Substitutions in a minibinder against the flagellar protein FliL

The target is FliL from Chromatiales, a protein associated with the bacterial flagellar motor.

Target sequence: MIESVSHVSLNLFRHCPVRICALLCAISMAQPATAEAEAPPAQAVYESLGPDFTVNLKGSSHYVRVGVQVSTKNPDTVEEIKTHQAALRHAMVLLFSEQTYKGLSKSTQQHKLRLQALDAAISALDEVKANSELTGLYFTRFVME

Starting minibinder, 63 residues: MYLIYFKEGTSWELDALTDLSREEIIELLREKGYKVEEYEDDDIFKATLDGTIIYIFNAGERQ

Here is the predicted structure of the unmutated complex.
Amino acid sequence: MIESVSHVSLNLFRHCPVRICALLCAISMAQPATAEAEAPPAQAVYESLGPDFTVNLKGSSHYVRVGVQVSTKNPDTVEEIKTHQAALRHAMVLLFSEQTYKGLSKSTQQHKLRLQALDAAISALDEVKANSELTGLYFTRFVME
Amino acid sequence: MYLIYFKEGTSWELDALTDLSREEIIELLREKGYKVEEYEDDDIFKATLDGTIIYIFNAGERQ
Repeated sequence: MIESVSHVSLNLFRHCPVRICALLCAISMAQPATAEAEAPPAQAVYESLGPDFTVNLKGSSHYVRVGVQVSTKNPDTVEEIKTHQAALRHAMVLLFSEQTYKGLSKSTQQHKLRLQALDAAISALDEVKANSELTGLYFTRFVME
Repeated sequence: MYLIYFKEGTSWELDALTDLSREEIIELLREKGYKVEEYEDDDIFKATLDGTIIYIFNAGERQ
């Protein structure tokens, strides 16, 4: 009697926080980047923006708790994320504080907010003249209370 | 890449990141008995089974 891990993988993931799928891309061996001196890393690095954000929503007594991670394939940007945590966190707070409870009840708005948060993070790094080559931004937890 | 969230009430918890294609994710969910609903945006779809709600978002990664 053998239990297959793949058989129950979706159900088992209910309690897992973030799983980085860089392993699934480990065989993407074709290196399309050629001849250029600045090859990006083969796989993304994920960096947390510190503890969860707790931000009051506009026009109500509700608030949102959000866990945020960002990704990059550029090692210089990894250092900029670590160095400029305060600027990145400030940009997130400003963006989240502009949201409404009713708006965030829609999954389409949460998806848009995540993409807006990526743009805000890039802009925050640009403002401080840092390397801003982020590939993604992810909400590890998103709770409206 | 796609993000897989479990939703409970007003809480979304990220469960997994996957490089599976949209069709592969939908097929896997349907094989497990989920009903899959697509939104107007191809970047979002929802799956439900016995009160369990899953959302799948396109990660929207940049190069």

The site comprises a target strand running from Y138 to M144, a helical face from S107 to I122, and parts of the N-terminal region. The binder's second strand pairs with the target strand, while its later strands and C-terminal tail lie against the helix. All structures and binding outcomes here are computational predictions, and none has been measured. Substitutions always refer to the binder, and each mutant is made from and compared with the working design, the best one up to that point.

1. The T10K, G60N mutant is predicted to bind better than the starting design. Like the threonine, binder K10 lies against target M144 and pairs with its backbone, but the longer side chain also hydrogen bonds to target Y101. Binder G60 only grazes target L115 and L118, whereas N60 hydrogen bonds to target H111, which binder D43 also meets as the binder repositions. Either new polar contact could account for the gain. Both substitutions enter the working design.

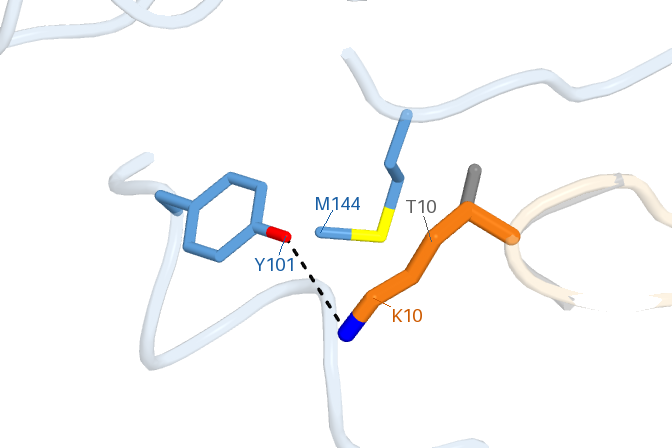
T10K with target Y101 and M144, the old binder laid onto the new pose; in close-ups the old side chain is gray, the new one orange and target residues blue. The close-ups each come from a single predicted structure, whose polar contacts are dashed; the text counts only contacts that most of the models share.

2. For F6M with N60V, the predicted outcome is a large loss. Binder F6 has only a marginal contact with target N11, and M6 holds none consistently. V60 rests against target L115 but cannot make the asparagine's hydrogen bond to H111. The binder moves, and its W12 leaves target M144. Losing the hydrogen bond is a plausible cause, although F6M may contribute.

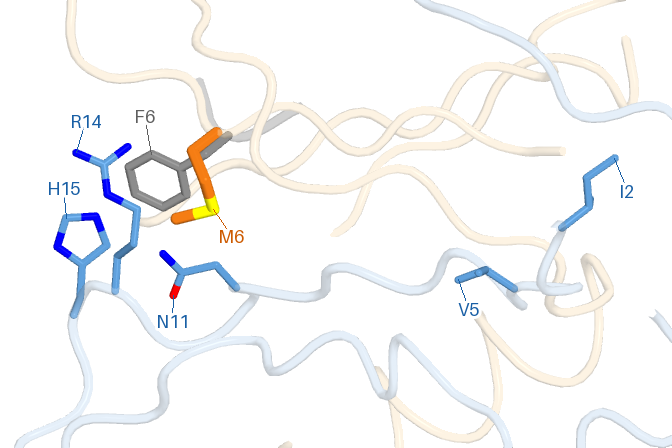
F6M with target I2, V5, N11, R14 and H15.

3. K10P and T52I together yield a looser binder in the model. Binder P10 retains a backbone hydrogen bond to target M144 but gives up the lysine's packing there and its bond to Y101, and binder W12 also separates from M144. Position 52 loses only a faint contact with target V5. The results suggest that the side chain at position 10 matters beyond its backbone pairing.

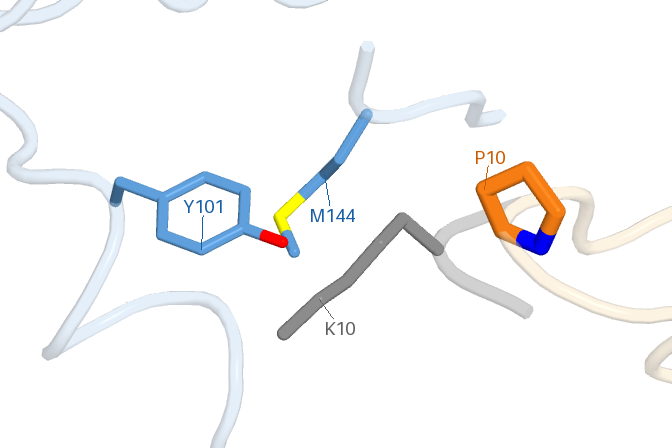
K10P with target Y101 and M144.

4. The predicted affinity of the L17M, T52I, N58K mutant falls far below that of the working design. Binder M17 adds target Y138 to the leucine's contact with Y46, I52 brushes target I20, and K58 keeps the backbone hydrogen bond to target R114. In the altered pose, binder F57 gains R114, but A59 loses its bond to that residue and W12 loses target M144. A lysine near R114 may be electrostatically unfavorable, but no substitution is isolated.

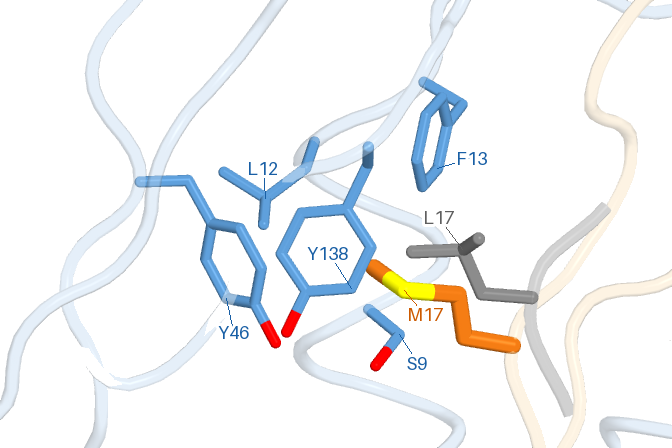
L17M with target S9, L12, F13, Y46 and Y138.

5. The W12R, N58E mutant is predicted to be severely impaired. Binder W12 lies against target Q110, F142 and M144 and pairs with the F142 backbone, whereas R12 has only glancing contacts with target I122 and D126. E58 loses the bond to target R114, and binder K10 and R62 come away from target M144 and I122, respectively. A flexible, charged arginine is probably a poor replacement for a broad ring on this largely nonpolar surface.

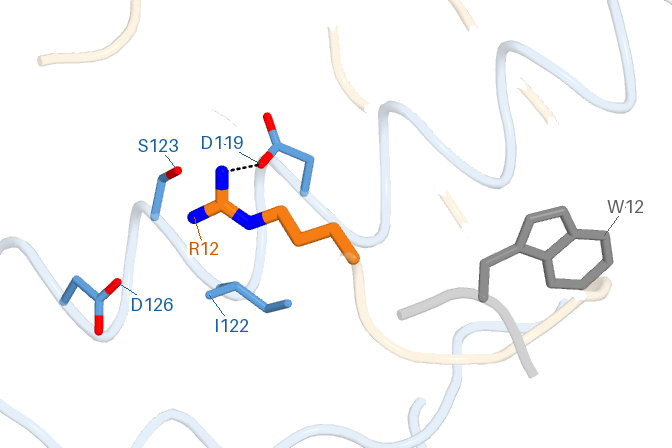
W12R with target D119, I122, S123 and D126, the old binder laid onto the new pose.

6. Combining A16E, Y39E and I53K brings a large predicted loss. The complex cannot be modelled reliably, so the new contacts are unknown. Beforehand, binder A16 grazes target I27, Y39 hydrogen bonds to target S107, and I53 makes no consistent contact. Placing a charge at the hydrophobic strand position 53 could disturb the binder's own fold, but this is conjecture.

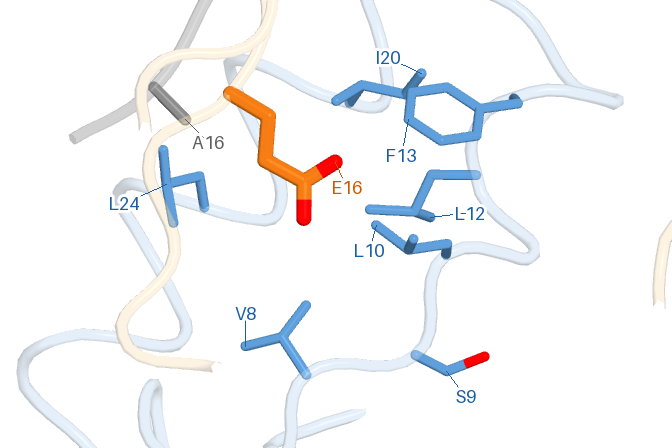
A16E with target V8, S9, L10, L12, F13, I20 and L24.

7. L17M, Y39E and L49K together yield a binder predicted to be tighter. Binder M17 again reaches both target Y46 and Y138, as suits a flexible nonpolar chain among aromatic rings. E39 gives up the hydrogen bond to target S107, and position 49 stays off the target. With the change in pose, binder L20 and L28 meet target F13 and K32 meets target L10, while the salt bridge from binder E13 to target R141 opens. All three substitutions are carried forward. L17M and Y39E are evidently tolerated, which points to their partners or the combinations in mutants 4 and 6.

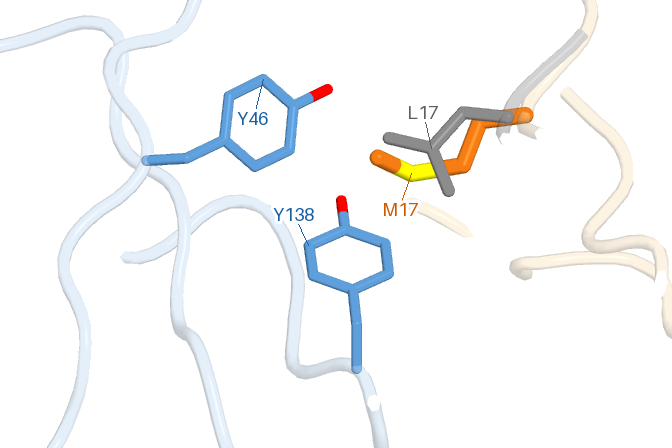
L17M with target Y46 and Y138.

8. The computed affinity of the Y5F, K10T, L14N mutant trails the working design by a wide margin, and no dependable complex emerges. F5 lacks the hydroxyl with which binder Y5 can bond to the target F139 backbone. T10 removes the lysine that reaches target Y101, and N14 puts a polar group where leucine covers target T140. All three alter contacts around the paired strands, so their effects may add up.

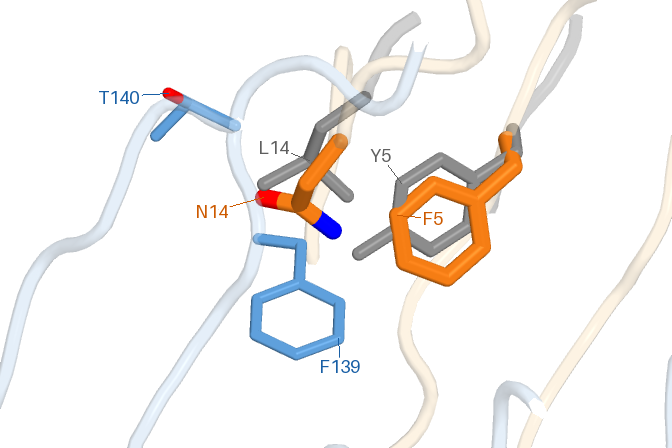
Y5F and L14N with target F139 and T140, the mutant laid onto the earlier design's pose.

9. The K32L, F57Q mutant is modelled as a much weaker binder. Binder position 32 moves from target L10 to L23. F57 spans target S107 and H111, while Q57 keeps H111, loses S107 and hydrogen bonds to R114. Along the strand, binder K10, S11 and W12 lose target Y101, V143 and M144, respectively. The aromatic ring may seat the binder on the helix in a way that the new hydrogen bond cannot.

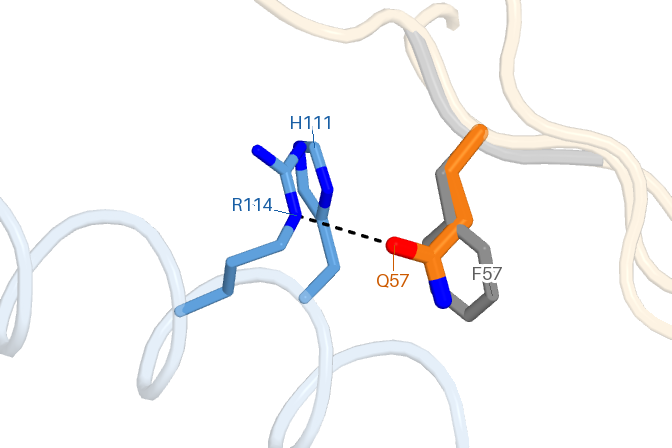
F57Q with target H111 and R114, the old binder laid onto the new pose.

10. The predicted result of L20K with E61V is a large loss. Binder position 20 exchanges target F13 for I27, and V61 cannot replace the glutamate's hydrogen bond to target Y138. Binder L28 and K32 leave the target's N-terminal region, and W12 loses target M144 while gaining S107. The salt bridge between binder E13 and target R141 returns without rescuing the design. Either the lost nonpolar patch or the lost tail bond could be responsible.

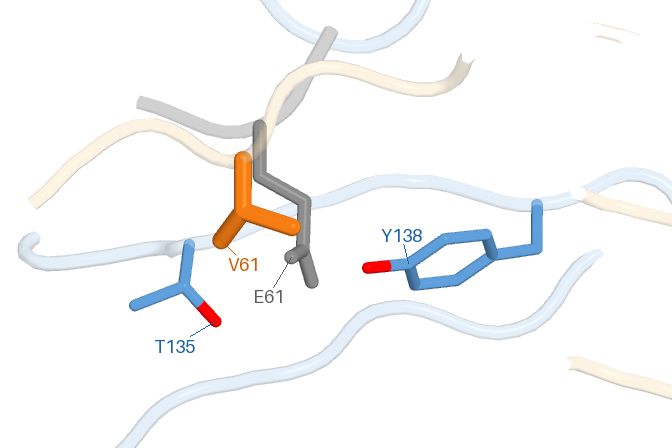
E61V with target T135 and Y138, the old binder laid onto the new pose.

11. F57L and R62I give a far looser binder in the prediction. Binder L57 keeps target H111 but, like Q57, loses S107. I62 retains target L118 and the backbone pairing with T135, but loses I122 and the salt bridge to D119. Binder K10 and S11 also lose contacts at the end of the target strand. Arginine appears well suited to position 62 because it offers both a long aliphatic stem and a positive tip, although F57L shares in this result.

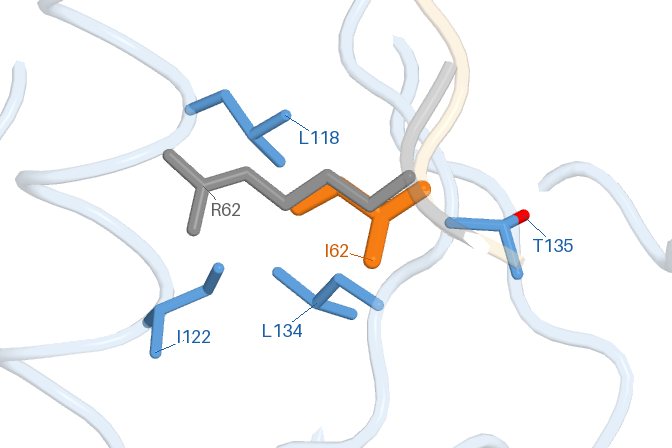
R62I with target L118, I122, L134 and T135, the old binder laid onto the new pose.

12. The affinity expected for M1S, E39F and T52H is far below that of the working design, and the binder cannot be placed with confidence. S1 shortens a methionine that lies against target Y138. Binder E39 and T52 only skim target S107 and E3, and both become ring-bearing residues. These few contacts do not explain so large a loss.

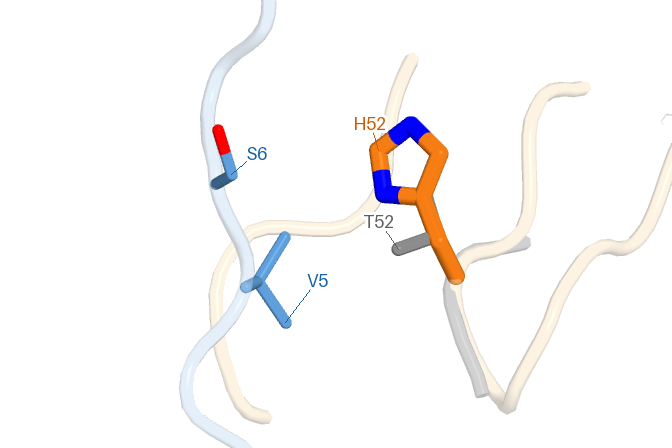
T52H with target V5 and S6, the mutant laid onto the earlier design's pose.

13. The L20F, E24L, I54V mutant is predicted to bind less well. Binder F20 fails to keep the leucine's contact with target F13, position 24 remains away from the target, and V54 loses a slight contact with target L10. Binder K32 also leaves L10. The added hydrophobic surface at positions 20 and 24 thus finds no partner on the target.

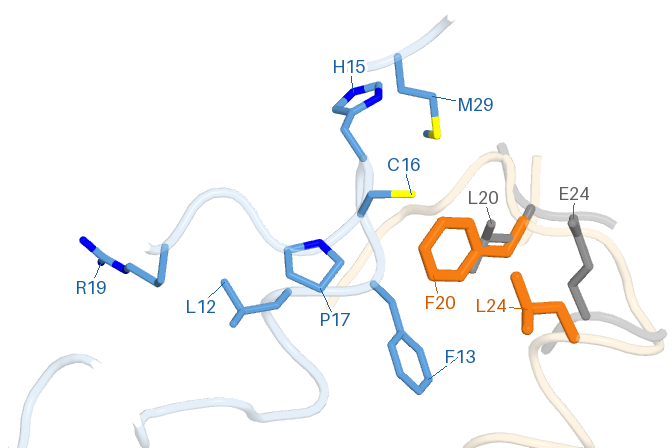
L20F and E24L with target L12, F13, H15, C16, P17, R19 and M29.

14. For A16I with T18F, the computed outcome is a large loss, with no trustworthy model of the complex. Binder A16 and T18 both lie against target F13 in the working design. Enlarging both with bulky nonpolar groups may crowd that contact, though the new arrangement is unknown.

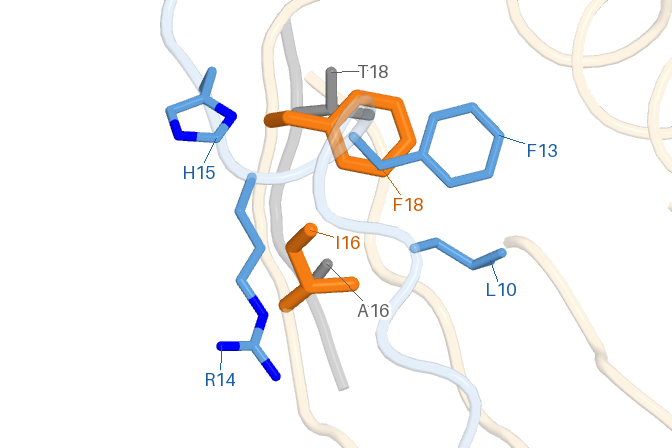
A16I and T18F with target L10, F13, R14 and H15, the mutant laid onto the earlier design's pose.

15. D15V and A16E together tighten predicted binding. Binder D15 makes a salt bridge and a backbone hydrogen bond with target R14, whereas V15 sits against target C16. Position 16 moves from target F13 to L24, and binder L20 and L28 also release F13. The target's N-terminal region thus meets the binder differently, and the strand preference of valine may help. Both substitutions join the working design. A16E is tolerated here, making it an unlikely sole cause of the loss in mutant 6.

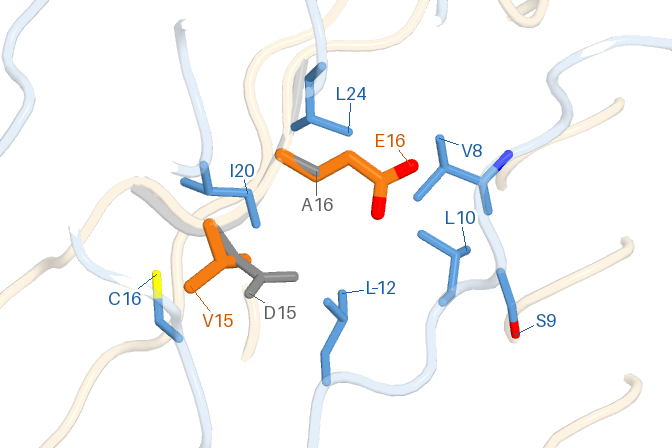
D15V and A16E with target V8, S9, L10, L12, C16, I20 and L24, the old binder laid onto the new pose.

16. The predicted affinity of the L14F, T52W mutant falls well short of the working design, a large loss. Binder F14 still touches target T140 but no longer pairs with its backbone, and W52 picks up target P17. Binder K10 loses its bonds to target Y101 and M144, S11 bonds to the M144 backbone instead, and W12 loses M144 while gaining S107. The added bulk seems to push the paired strands out of alignment.

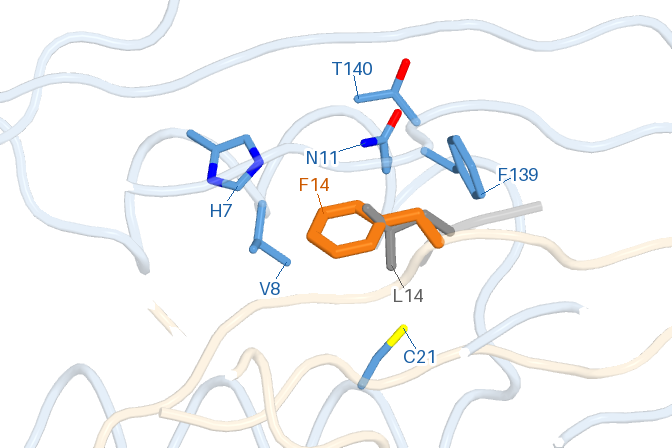
L14F with target H7, V8, N11, C21, F139 and T140.

17. The E16K, M17P mutant is predicted to be strongly impaired. Binder position 16 trades contact with target L24 for a hydrogen bond to S28. P17 loses both target Y46 and Y138, and binder K10 loses target Y101. New contacts from binder M1, I4 and E13 do not compensate. Proline lacks both the reach of methionine and a backbone NH, making it a likely liability in this strand, though the charge reversal may also count.

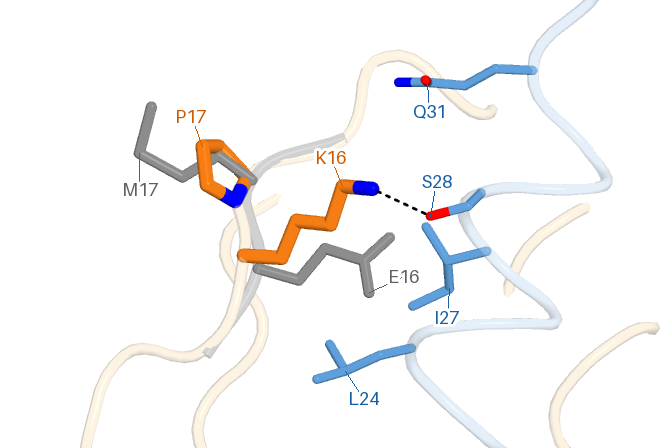
E16K and M17P with target L24, I27, S28 and Q31, the old binder laid onto the new pose.

18. For F6L with M17I, the model gives a loss in binding. Binder L6 gains only a slight contact with target R14. I17 leaves target Y46 and Y138 and merely grazes L24, while binder M1 moves onto Y138. Leucine and methionine both reach Y46, so an isoleucine branched next to the backbone may have the wrong shape.

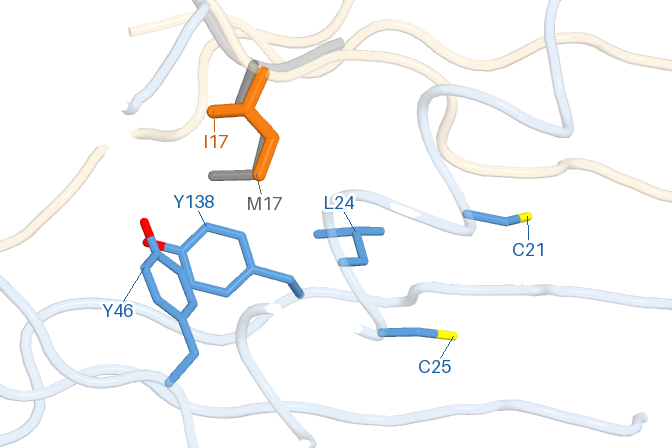
M17I with target C21, L24, C25, Y46 and Y138.

The best design overall is mutant 15, carrying T10K, D15V, A16E, L17M, Y39E, L49K and G60N. It is predicted to bind far better than the starting design, and its interface is modelled with confidence.

Final sequence: MYLIYFKEGKSWELVEMTDLSREEIIELLREKGYKVEEEEDDDIFKATKDGTIIYIFNANERQ

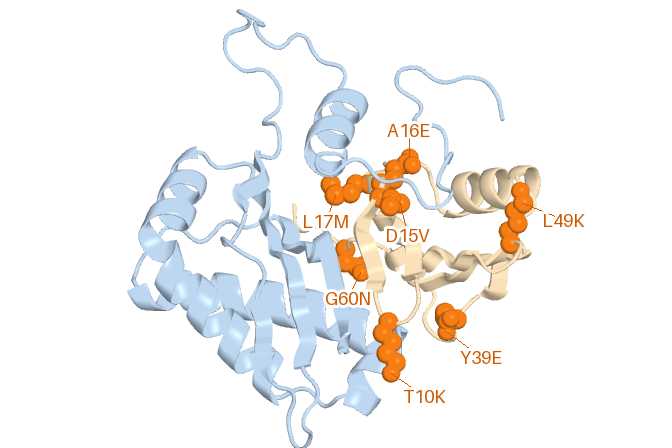
The final complex, with the target pale blue, the binder pale orange and side chains that differ from the start as orange spheres.

Because substitutions come in groups, preferences at single positions are inferences. The predictions favor a binder strand whose residues 10, 12 and 14 pair with target M144, F142 and T140. The favored side chains are a long hydrogen-bond donor at 10 to reach target Y101, tryptophan at 12, leucine at 14, and a flexible nonpolar chain at 17 for target Y46 and Y138. Binder Y5 and E61 add hydrogen bonds to target F139 and Y138. On the target helix, the predictions favor an aromatic ring at binder 57 over S107 and H111, backbone bonds from 58 and 59 to R114, a polar amide at 60 for H111, and arginine at 62 for L118, I122 and D119. Contacts with the target's N-terminal region vary more, with binder V15 and E16 the best pair found.

The predictions disfavor proline at binder 10 or 17, isoleucine at 17, charge at 12 or 58, a polar or bulkier residue at 14, and loss of the ring at 57. Every mutant altered at position 52 also fares worse. Above all, they favor keeping binder K10 and W12 seated at the end of the target strand, since new contacts elsewhere repeatedly fail to make up for dislodging them.